Interviewer: The target is the transcriptional regulator MraZ, from unclassified Elusimicrobiota: MLIGLYEYSIDLKGRLFIPAKFREGKNKTFIVTIGLDKCLYVYPFEKWYKLEERLENLPFKDKTEERAFKRILLSGATEVKADFQGRILLPNNLRQYAILKNNVVIIGVSNRIEIWSKDLWDKYNKSTKPLFTKHASSLEI

The starting antibody Fv, numbered sequentially along each chain, is: VH: QVQLQESGPGLVKPSQTLSLTCSFSGFSLPTSTIIIGWIRQPSGKGLEWLAHIDFLDQKYYNPSLKSRLTISKDTSKNQVSLKITSVTAADTAVYFCARGLFITGYFNDWGQGTLVTVSS VL: DIQMTQSTSSLSASVGDRVTITCRASQDIDFRLSWYQQKPGKAVKLLIYYTDNLQSGVPSRFSGSGSGTDYTLTISSLQQEDFATYFCLQNRNIPWTFGQGTKLEIK

The predicted pose of the binder on its target:
Amino acid sequence: MLIGLYEYSIDLKGRLFIPAKFREGKNKTFIVTIGLDKCLYVYPFEKWYKLEERLENLPFKDKTEERAFKRILLSGATEVKADFQGRILLPNNLRQYAILKNNVVIIGVSNRIEIWSKDLWDKYNKSTKPLFTKHASSLEI
Amino acid sequence: QVQLQESGPGLVKPSQTLSLTCSFSGFSLPTSTIIIGWIRQPSGKGLEWLAHIDFLDQKYYNPSLKSRLTISKDTSKNQVSLKITSVTAADTAVYFCARGLFITGYFNDWGQGTLVTVSS
Amino acid sequence: DIQMTQSTSSLSASVGDRVTITCRASQDIDFRLSWYQQKPGKAVKLLIYYTDNLQSGVPSRFSGSGSGTDYTLTISSLQQEDFATYFCLQNRNIPWTFGQGTKLEIK
Repeated sequence: MLIGLYEYSIDLKGRLFIPAKFREGKNKTFIVTIGLDKCLYVYPFEKWYKLEERLENLPFKDKTEERAFKRILLSGATEVKADFQGRILLPNNLRQYAILKNNVVIIGVSNRIEIWSKDLWDKYNKSTKPLFTKHASSLEI
Repeated sequence: QVQLQESGPGLVKPSQTLSLTCSFSGFSLPTSTIIIGWIRQPSGKGLEWLAHIDFLDQKYYNPSLKSRLTISKDTSKNQVSLKITSVTAADTAVYFCARGLFITGYFNDWGQGTLVTVSS
Repeated sequence: DIQMTQSTSSLSASVGDRVTITCRASQDIDFRLSWYQQKPGKAVKLLIYYTDNLQSGVPSRFSGSGSGTDYTLTISSLQQEDFATYFCLQNRNIPWTFGQGTKLEIK
């Protein structure tokens, strides 16, 4: 299970450390693609297999929209492998999509990792925190 | 349910072109993020991967046969085809098509296979 | 090309036995190994993907392990329906290559 929040830097070549806890066992090969909130989704290879299975079973009503969604998601996807120091190399197009600068935030969200620019994460967190507080009160957690 | 069905000529004479078709039910090529591969098995022997084509129309061929192989996709007919030119007796085998996921590529659905015999 | 070797071509066992089938690659395949079951008259079935992940609908008595060049399929308690031929496949490099197969027979 991938959980936690980590703050790292991305270097001039686009290399970024993956937390050691996210790289245990055979979790050294990842599929990176675009995320919904101007972030990157990073899946361990076997978690990506489960996602691909799920994509084939999703109920899309419009075939044209289904094809377009899948082509955008998959054409942006790339395989990366952590080097001996635990860094992955992010392609420039993915860095530009997520507006990655020097400071990045890496979070675990169970089946995937997300990579955010620090600025966009702080903005997202600030705008969505009231919703968390509202729902946490009603769920008594 | 996902089903794949191979269709082929049964008998082909040496030097001719072998044409195979894989037809599908339970999924649609235009919207499925998959690969379709062709694998063959000579009688009493192991499996040999021949080619596959993916969702983005990228094609991959076994280098030992690459000059003889052509894989193609017809999304309007929901079919994938394989052609093998200049066949010999060595091309006698059961031919399978199989479906895998686009990125990960593990063949999780197979057809029953179709026998092709190359004989003069 | 990456050669996949299944050193045992035929293996005799009884129902209830623990069976181990091995597959060796000529070079590191980085866990890109799957296991398939073939029975006469039936479609080939995927058992294990990415070394040790059980495909949906496959009984839990099947398991996989390995790394680098050495990989193993294990059946923990053999059932009557498990008598079949088993193949490994590497999909690390084109051409994708199968092992020669291991036929599991009733003793």

Designer: All structures and outcomes here are computed predictions, with no experimental confirmation.

Interviewer: Give me a call on heavy-chain p.Leu101Phe: keep, cut, or indifferent?

Designer: Keep; predicted binding improves, and this becomes the parent. In CDR-H3, leucine lies against target Tyr49, Glu52 and Glu53. Phenylalanine holds those contacts and also reaches Glu56, so the broader ring probably covers this helical surface better. Heavy-chain Leu56 and Thr104 also gain packing against target Arg71 and Trp48, respectively.

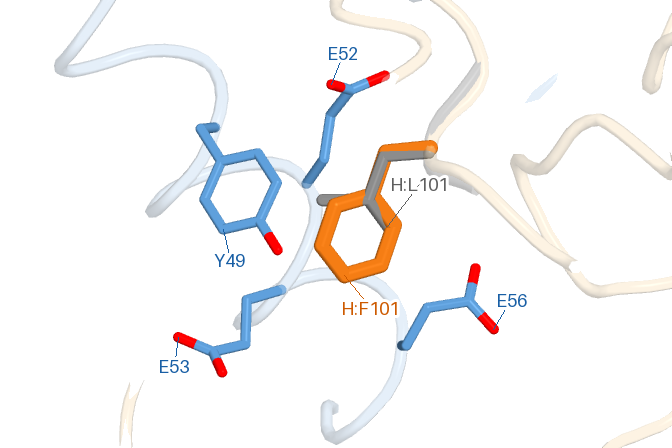
Heavy-chain p.Leu101Phe, with the old side chain gray, the new one orange, and target Tyr49, Glu52, Glu53 and Glu56 blue. Here and below, any dashes link polar atoms that lie close in one sampled model; the text goes by what most predictions agree on, which may be fewer bonds.

Interviewer: What's the binding outcome of light-chain p.Arg32His?

Designer: No meaningful predicted shift, so the parent stays. This CDR-L1 arginine touches target Phe45 and forms a salt bridge with Glu79. Histidine keeps only the Phe45 contact, while light-chain Arg92 picks up the bridge.

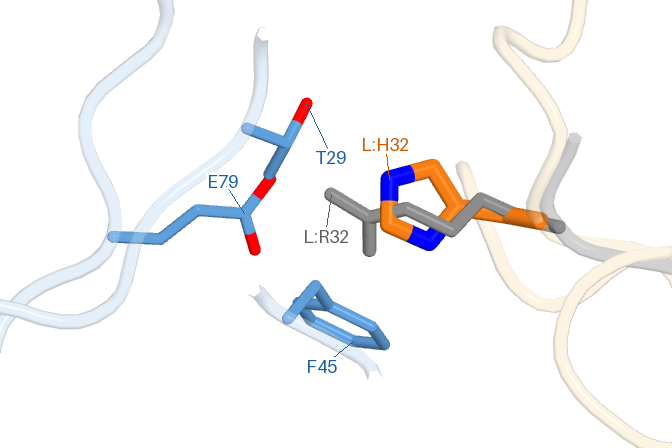
Light-chain p.Arg32His beside target Thr29, Phe45 and Glu79.

Interviewer: How would you describe the impact of heavy-chain p.Pro30Ala with light-chain p.Arg32His?

Designer: Negligible, the prediction suggests, and neither is kept. Heavy-chain position 30, in CDR-H1, hydrogen-bonds to target Arg67 through its backbone, which alanine can do too. Histidine again retains target Phe45 and loses Glu79, this time with no replacement bridge, so that charge pair looks dispensable.

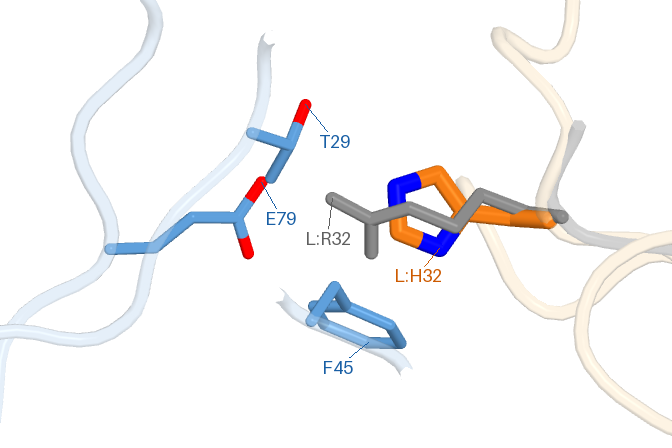
Light-chain p.Arg32His with target Thr29, Phe45 and Glu79.

Interviewer: Can heavy-chain p.Ile103Met with light-chain p.Tyr49Phe be regarded as beneficial?

Designer: No, the pair is predicted to be inconsequential, and the parent stands. Methionine in CDR-H3 preserves isoleucine's contacts with target Ile31 and Trp48 and its backbone hydrogen bond to Glu52. The light-chain framework ring meets the target's own Tyr49 with or without its hydroxyl.

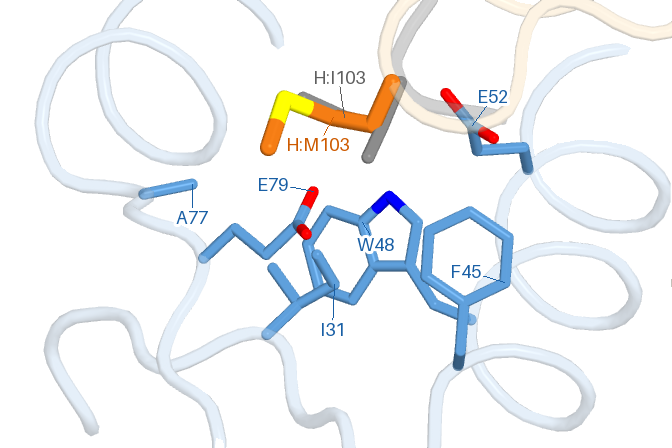
Heavy-chain p.Ile103Met near target Ile31, Trp48 and Glu52.

Interviewer: Keep, cut, or indifferent on heavy-chain p.Ser32Asp with p.Phe101Leu?

Designer: Cut; modelled binding worsens. The CDR-H1 serine hydrogen-bonds to target Glu56, whereas aspartate hardly reaches it, plausibly because like charges repel. Returning to leucine also gives up the ring's contact with Glu56. Both mutations loosen the hold on that residue, and this trial cannot divide the blame.

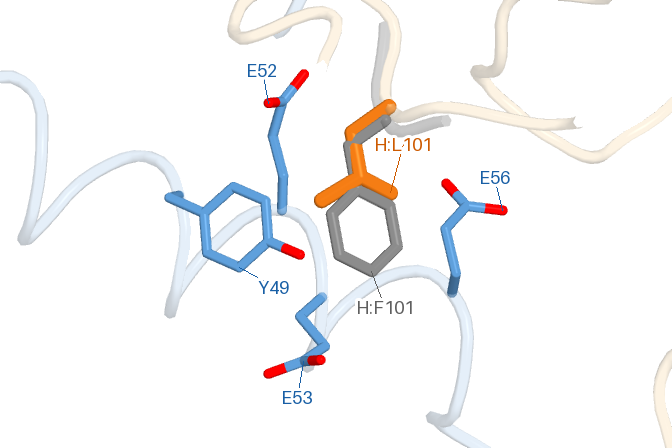
Heavy-chain p.Phe101Leu against target Tyr49, Glu52, Glu53 and Glu56.

Interviewer: What's the outcome of heavy-chain p.Phe55Asp with p.Thr104Met?

Designer: A large reduction in predicted binding, so both are dropped. In the parent, Phe55 of CDR-H2 rests on target Lys70, Arg71 and Leu74. Thr104 of CDR-H3 fits against target Phe45, Trp48 and Tyr49, and hydrogen-bonds to Glu52 through both backbone and side chain. The mutant cannot be placed reliably on the target, so its contacts are unknown. Losing the ring's nonpolar surface or the threonine's compact shape and hydroxyl could each be costly.

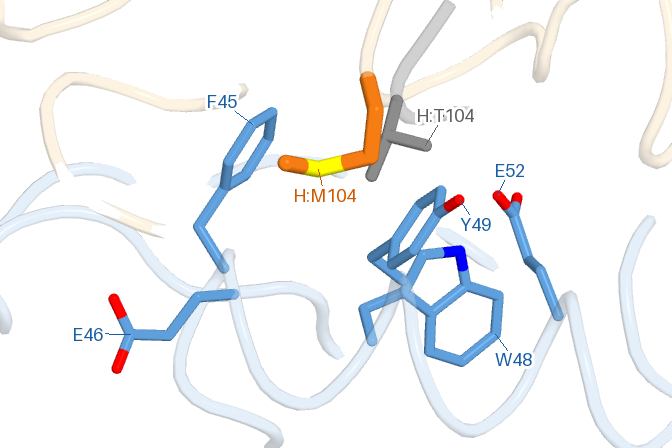
Heavy-chain p.Thr104Met with target Phe45, Trp48, Tyr49 and Glu52.

Interviewer: How would you describe the impact of light-chain p.Arg32Asn with p.Tyr50Asn?

Designer: Negative, going by the prediction, so the parent stays. Asn32 gives up arginine's packing on target Phe45 and only grazes Glu79 and Lys81. In CDR-L2, Tyr50 spans target Lys26, Phe45 and Glu46; asparagine keeps just Phe45 and adds a backbone hydrogen bond to Asn27. The smaller side chains probably cover this patch too thinly, though neither is tested alone.

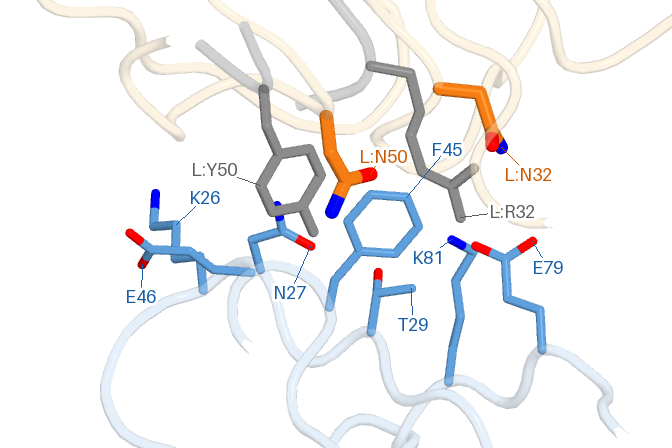
Light-chain p.Arg32Asn and p.Tyr50Asn among target Lys26, Asn27, Phe45, Glu46, Glu79 and Lys81.

Interviewer: Is heavy-chain p.Phe101Leu with light-chain p.Tyr50Leu beneficial for engaging the target?

Designer: No, it is computed to be detrimental and is discarded. The heavy-chain leucine loses target Glu56, and the light-chain leucine loses target Lys26 while retaining Phe45 and Glu46. Both seem to lack the rings' reach. Undoing the earlier gain at position 101 could explain the decline by itself.

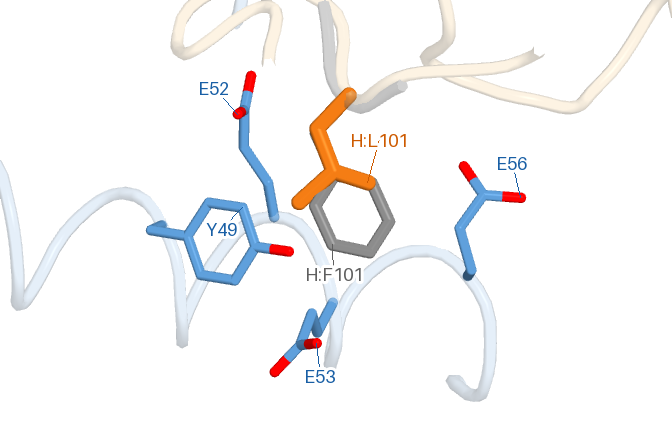
Heavy-chain p.Phe101Leu beside target Tyr49, Glu52, Glu53 and Glu56.

Interviewer: Your call on heavy-chain p.Thr33Ile with p.Phe101Leu?

Designer: Cut; binding is expected to worsen. Thr33 in CDR-H1 hydrogen-bonds to target Glu56 through its hydroxyl and backbone, and touches Lys70 and Leu74. Isoleucine adds packing on target Leu55 and Glu56 but forfeits the hydroxyl's bond. Leucine at 101 loses target Glu53 and Glu56, and that reversion again obscures the other mutation's effect.

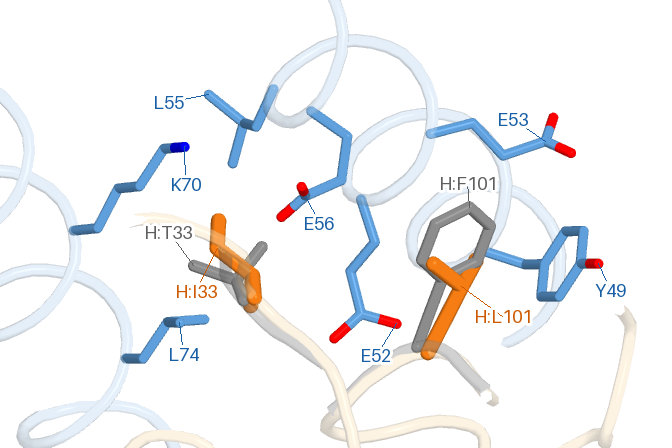
Heavy-chain p.Thr33Ile and p.Phe101Leu with target Glu53, Leu55, Glu56, Lys70 and Leu74.

Interviewer: What happens to binding with heavy-chain p.Phe102His and light-chain p.Arg32Leu?

Designer: A predicted reduction, and neither carries forward. Histidine in CDR-H3 keeps the backbone bond to target Glu52 but loses phenylalanine's contact with Leu74, perhaps because a smaller, polar ring suits that nonpolar neighbour less. The light-chain leucine holds target Phe45 without the Glu79 bridge. Heavy-chain Thr104 also loses its packing on target Trp48 and its backbone bond to Glu52, so several causes are possible.

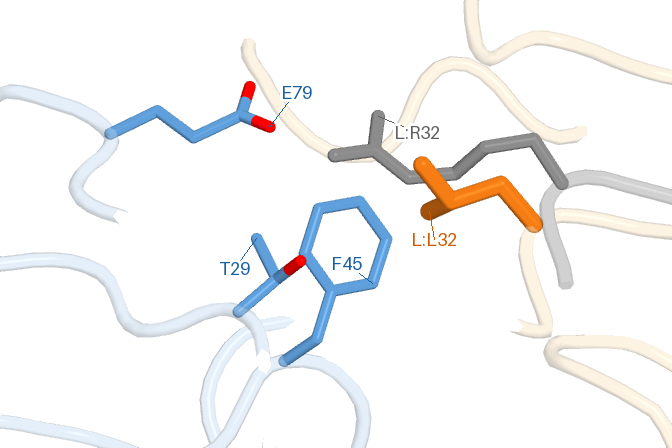
Light-chain p.Arg32Leu near target Thr29, Phe45 and Glu79.

Interviewer: How would you describe the impact of heavy-chain p.Thr31Asp?

Designer: Most likely negligible, as modelled; the parent is unchanged. This CDR-H1 position keeps its contacts with target Lys63 and Lys70, and trades packing on Glu66 for a salt bridge with Arg67. Heavy-chain Pro30 and Phe55 lose their backbone bonds to the target, which may offset the new bridge.

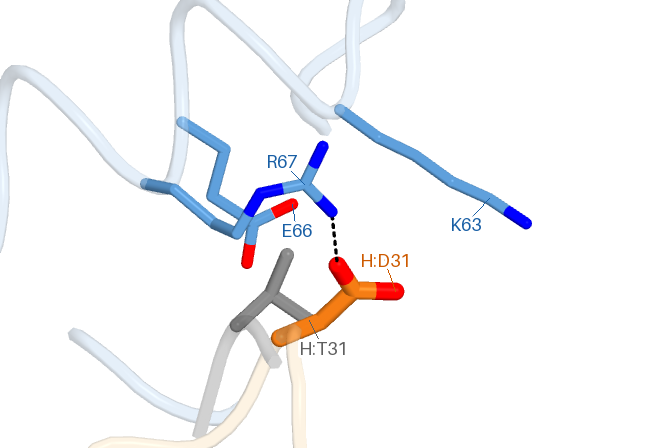
Heavy-chain p.Thr31Asp beside target Lys63, Glu66 and Arg67.

Interviewer: Can heavy-chain p.Thr31Lys with p.Ile103Lys be regarded as beneficial?

Designer: No, the computed effect is inconsequential, so neither is adopted. Lys31 reproduces threonine's contacts. Lys103 leaves target Ile31 for Ala77, hydrogen-bonding to its backbone, and retains Trp48 and Glu52. Lysine's long hydrocarbon stem may stand in for isoleucine while its tip finds a polar partner.

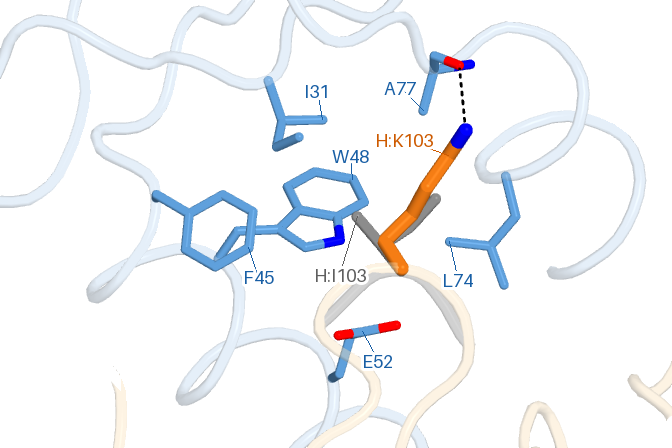
Heavy-chain p.Ile103Lys among target Ile31, Trp48, Glu52 and Ala77.

Interviewer: Keep, cut, or indifferent on light-chain p.Arg32Thr?

Designer: Cut; predicted binding worsens. Threonine makes no lasting contact, losing both target Phe45 and Glu79, although light-chain Arg92 takes over the bridge. Since histidine keeps Phe45 and is tolerated, that packing probably matters more than the charge. Leucine keeps it too, but its poorer trial includes another mutation.

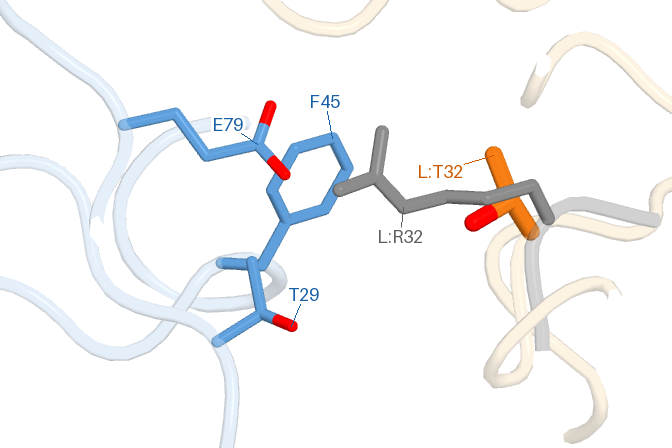
Light-chain p.Arg32Thr with target Thr29, Phe45 and Glu79.

Interviewer: What's the binding outcome of heavy-chain p.Ile34Val with p.Tyr106Phe?

Designer: A predicted improvement, making this the parent. Position 34 in CDR-H1 only brushes target Glu56 with either side chain, and position 106 in CDR-H3 lies against target Phe45 and Tyr49 with either ring. These contacts don't explain the gain, and neither mutation can be credited alone.

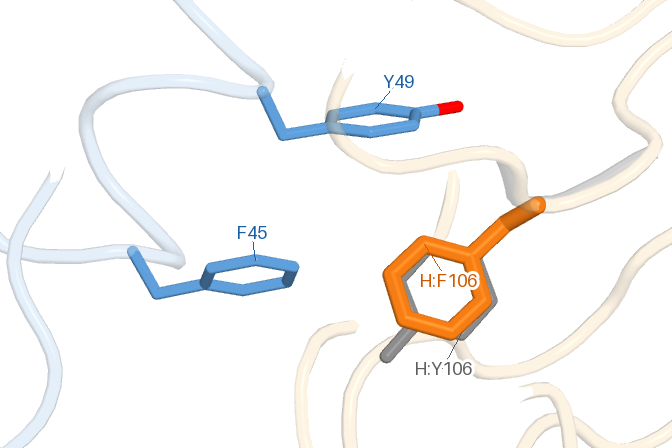
Heavy-chain p.Tyr106Phe against target Phe45 and Tyr49.

Interviewer: Which design is best overall?

Designer: The one carrying heavy-chain p.Ile34Val, p.Leu101Phe and p.Tyr106Phe. Its predicted binding is far better than the starting design's, with moderate confidence in the modelled interface. Its sequence is: VH: QVQLQESGPGLVKPSQTLSLTCSFSGFSLPTSTVIIGWIRQPSGKGLEWLAHIDFLDQKYYNPSLKSRLTISKDTSKNQVSLKITSVTAADTAVYFCARGFFITGFFNDWGQGTLVTVSS VL: DIQMTQSTSSLSASVGDRVTITCRASQDIDFRLSWYQQKPGKAVKLLIYYTDNLQSGVPSRFSGSGSGTDYTLTISSLQQEDFATYFCLQNRNIPWTFGQGTKLEIK

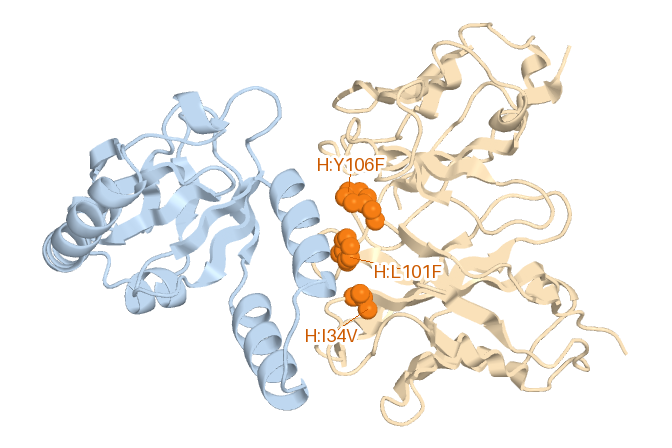
The final complex, with the target pale blue, the binder pale orange, and side chains that differ from the start as orange spheres.

Interviewer: What does this target want from a binder?

Designer: The predictions favor aromatic cover over its helices and hydrogen-bond donors for its glutamates. The clearest case is heavy-chain Phe101, stretching from target Tyr49 to Glu56. Paired mutations give less direct support for heavy-chain Phe55 and Phe102 around target Leu74, and for the small hydroxyl side chains of heavy-chain Ser32 and Thr33 at target Glu56 and heavy-chain Thr104 at target Glu52. Heavy-chain Val34 and Phe106 are favored together. On the light chain, position 32 appears to need a side chain that reaches target Phe45, which light-chain Tyr50 also covers.

Heavy-chain positions 30, 31 and 103 tolerate the replacements tried, without gain. The predictions argue against shrinking the interface rings, removing the hydroxyls that meet those glutamates, or placing an acid beside target Glu56.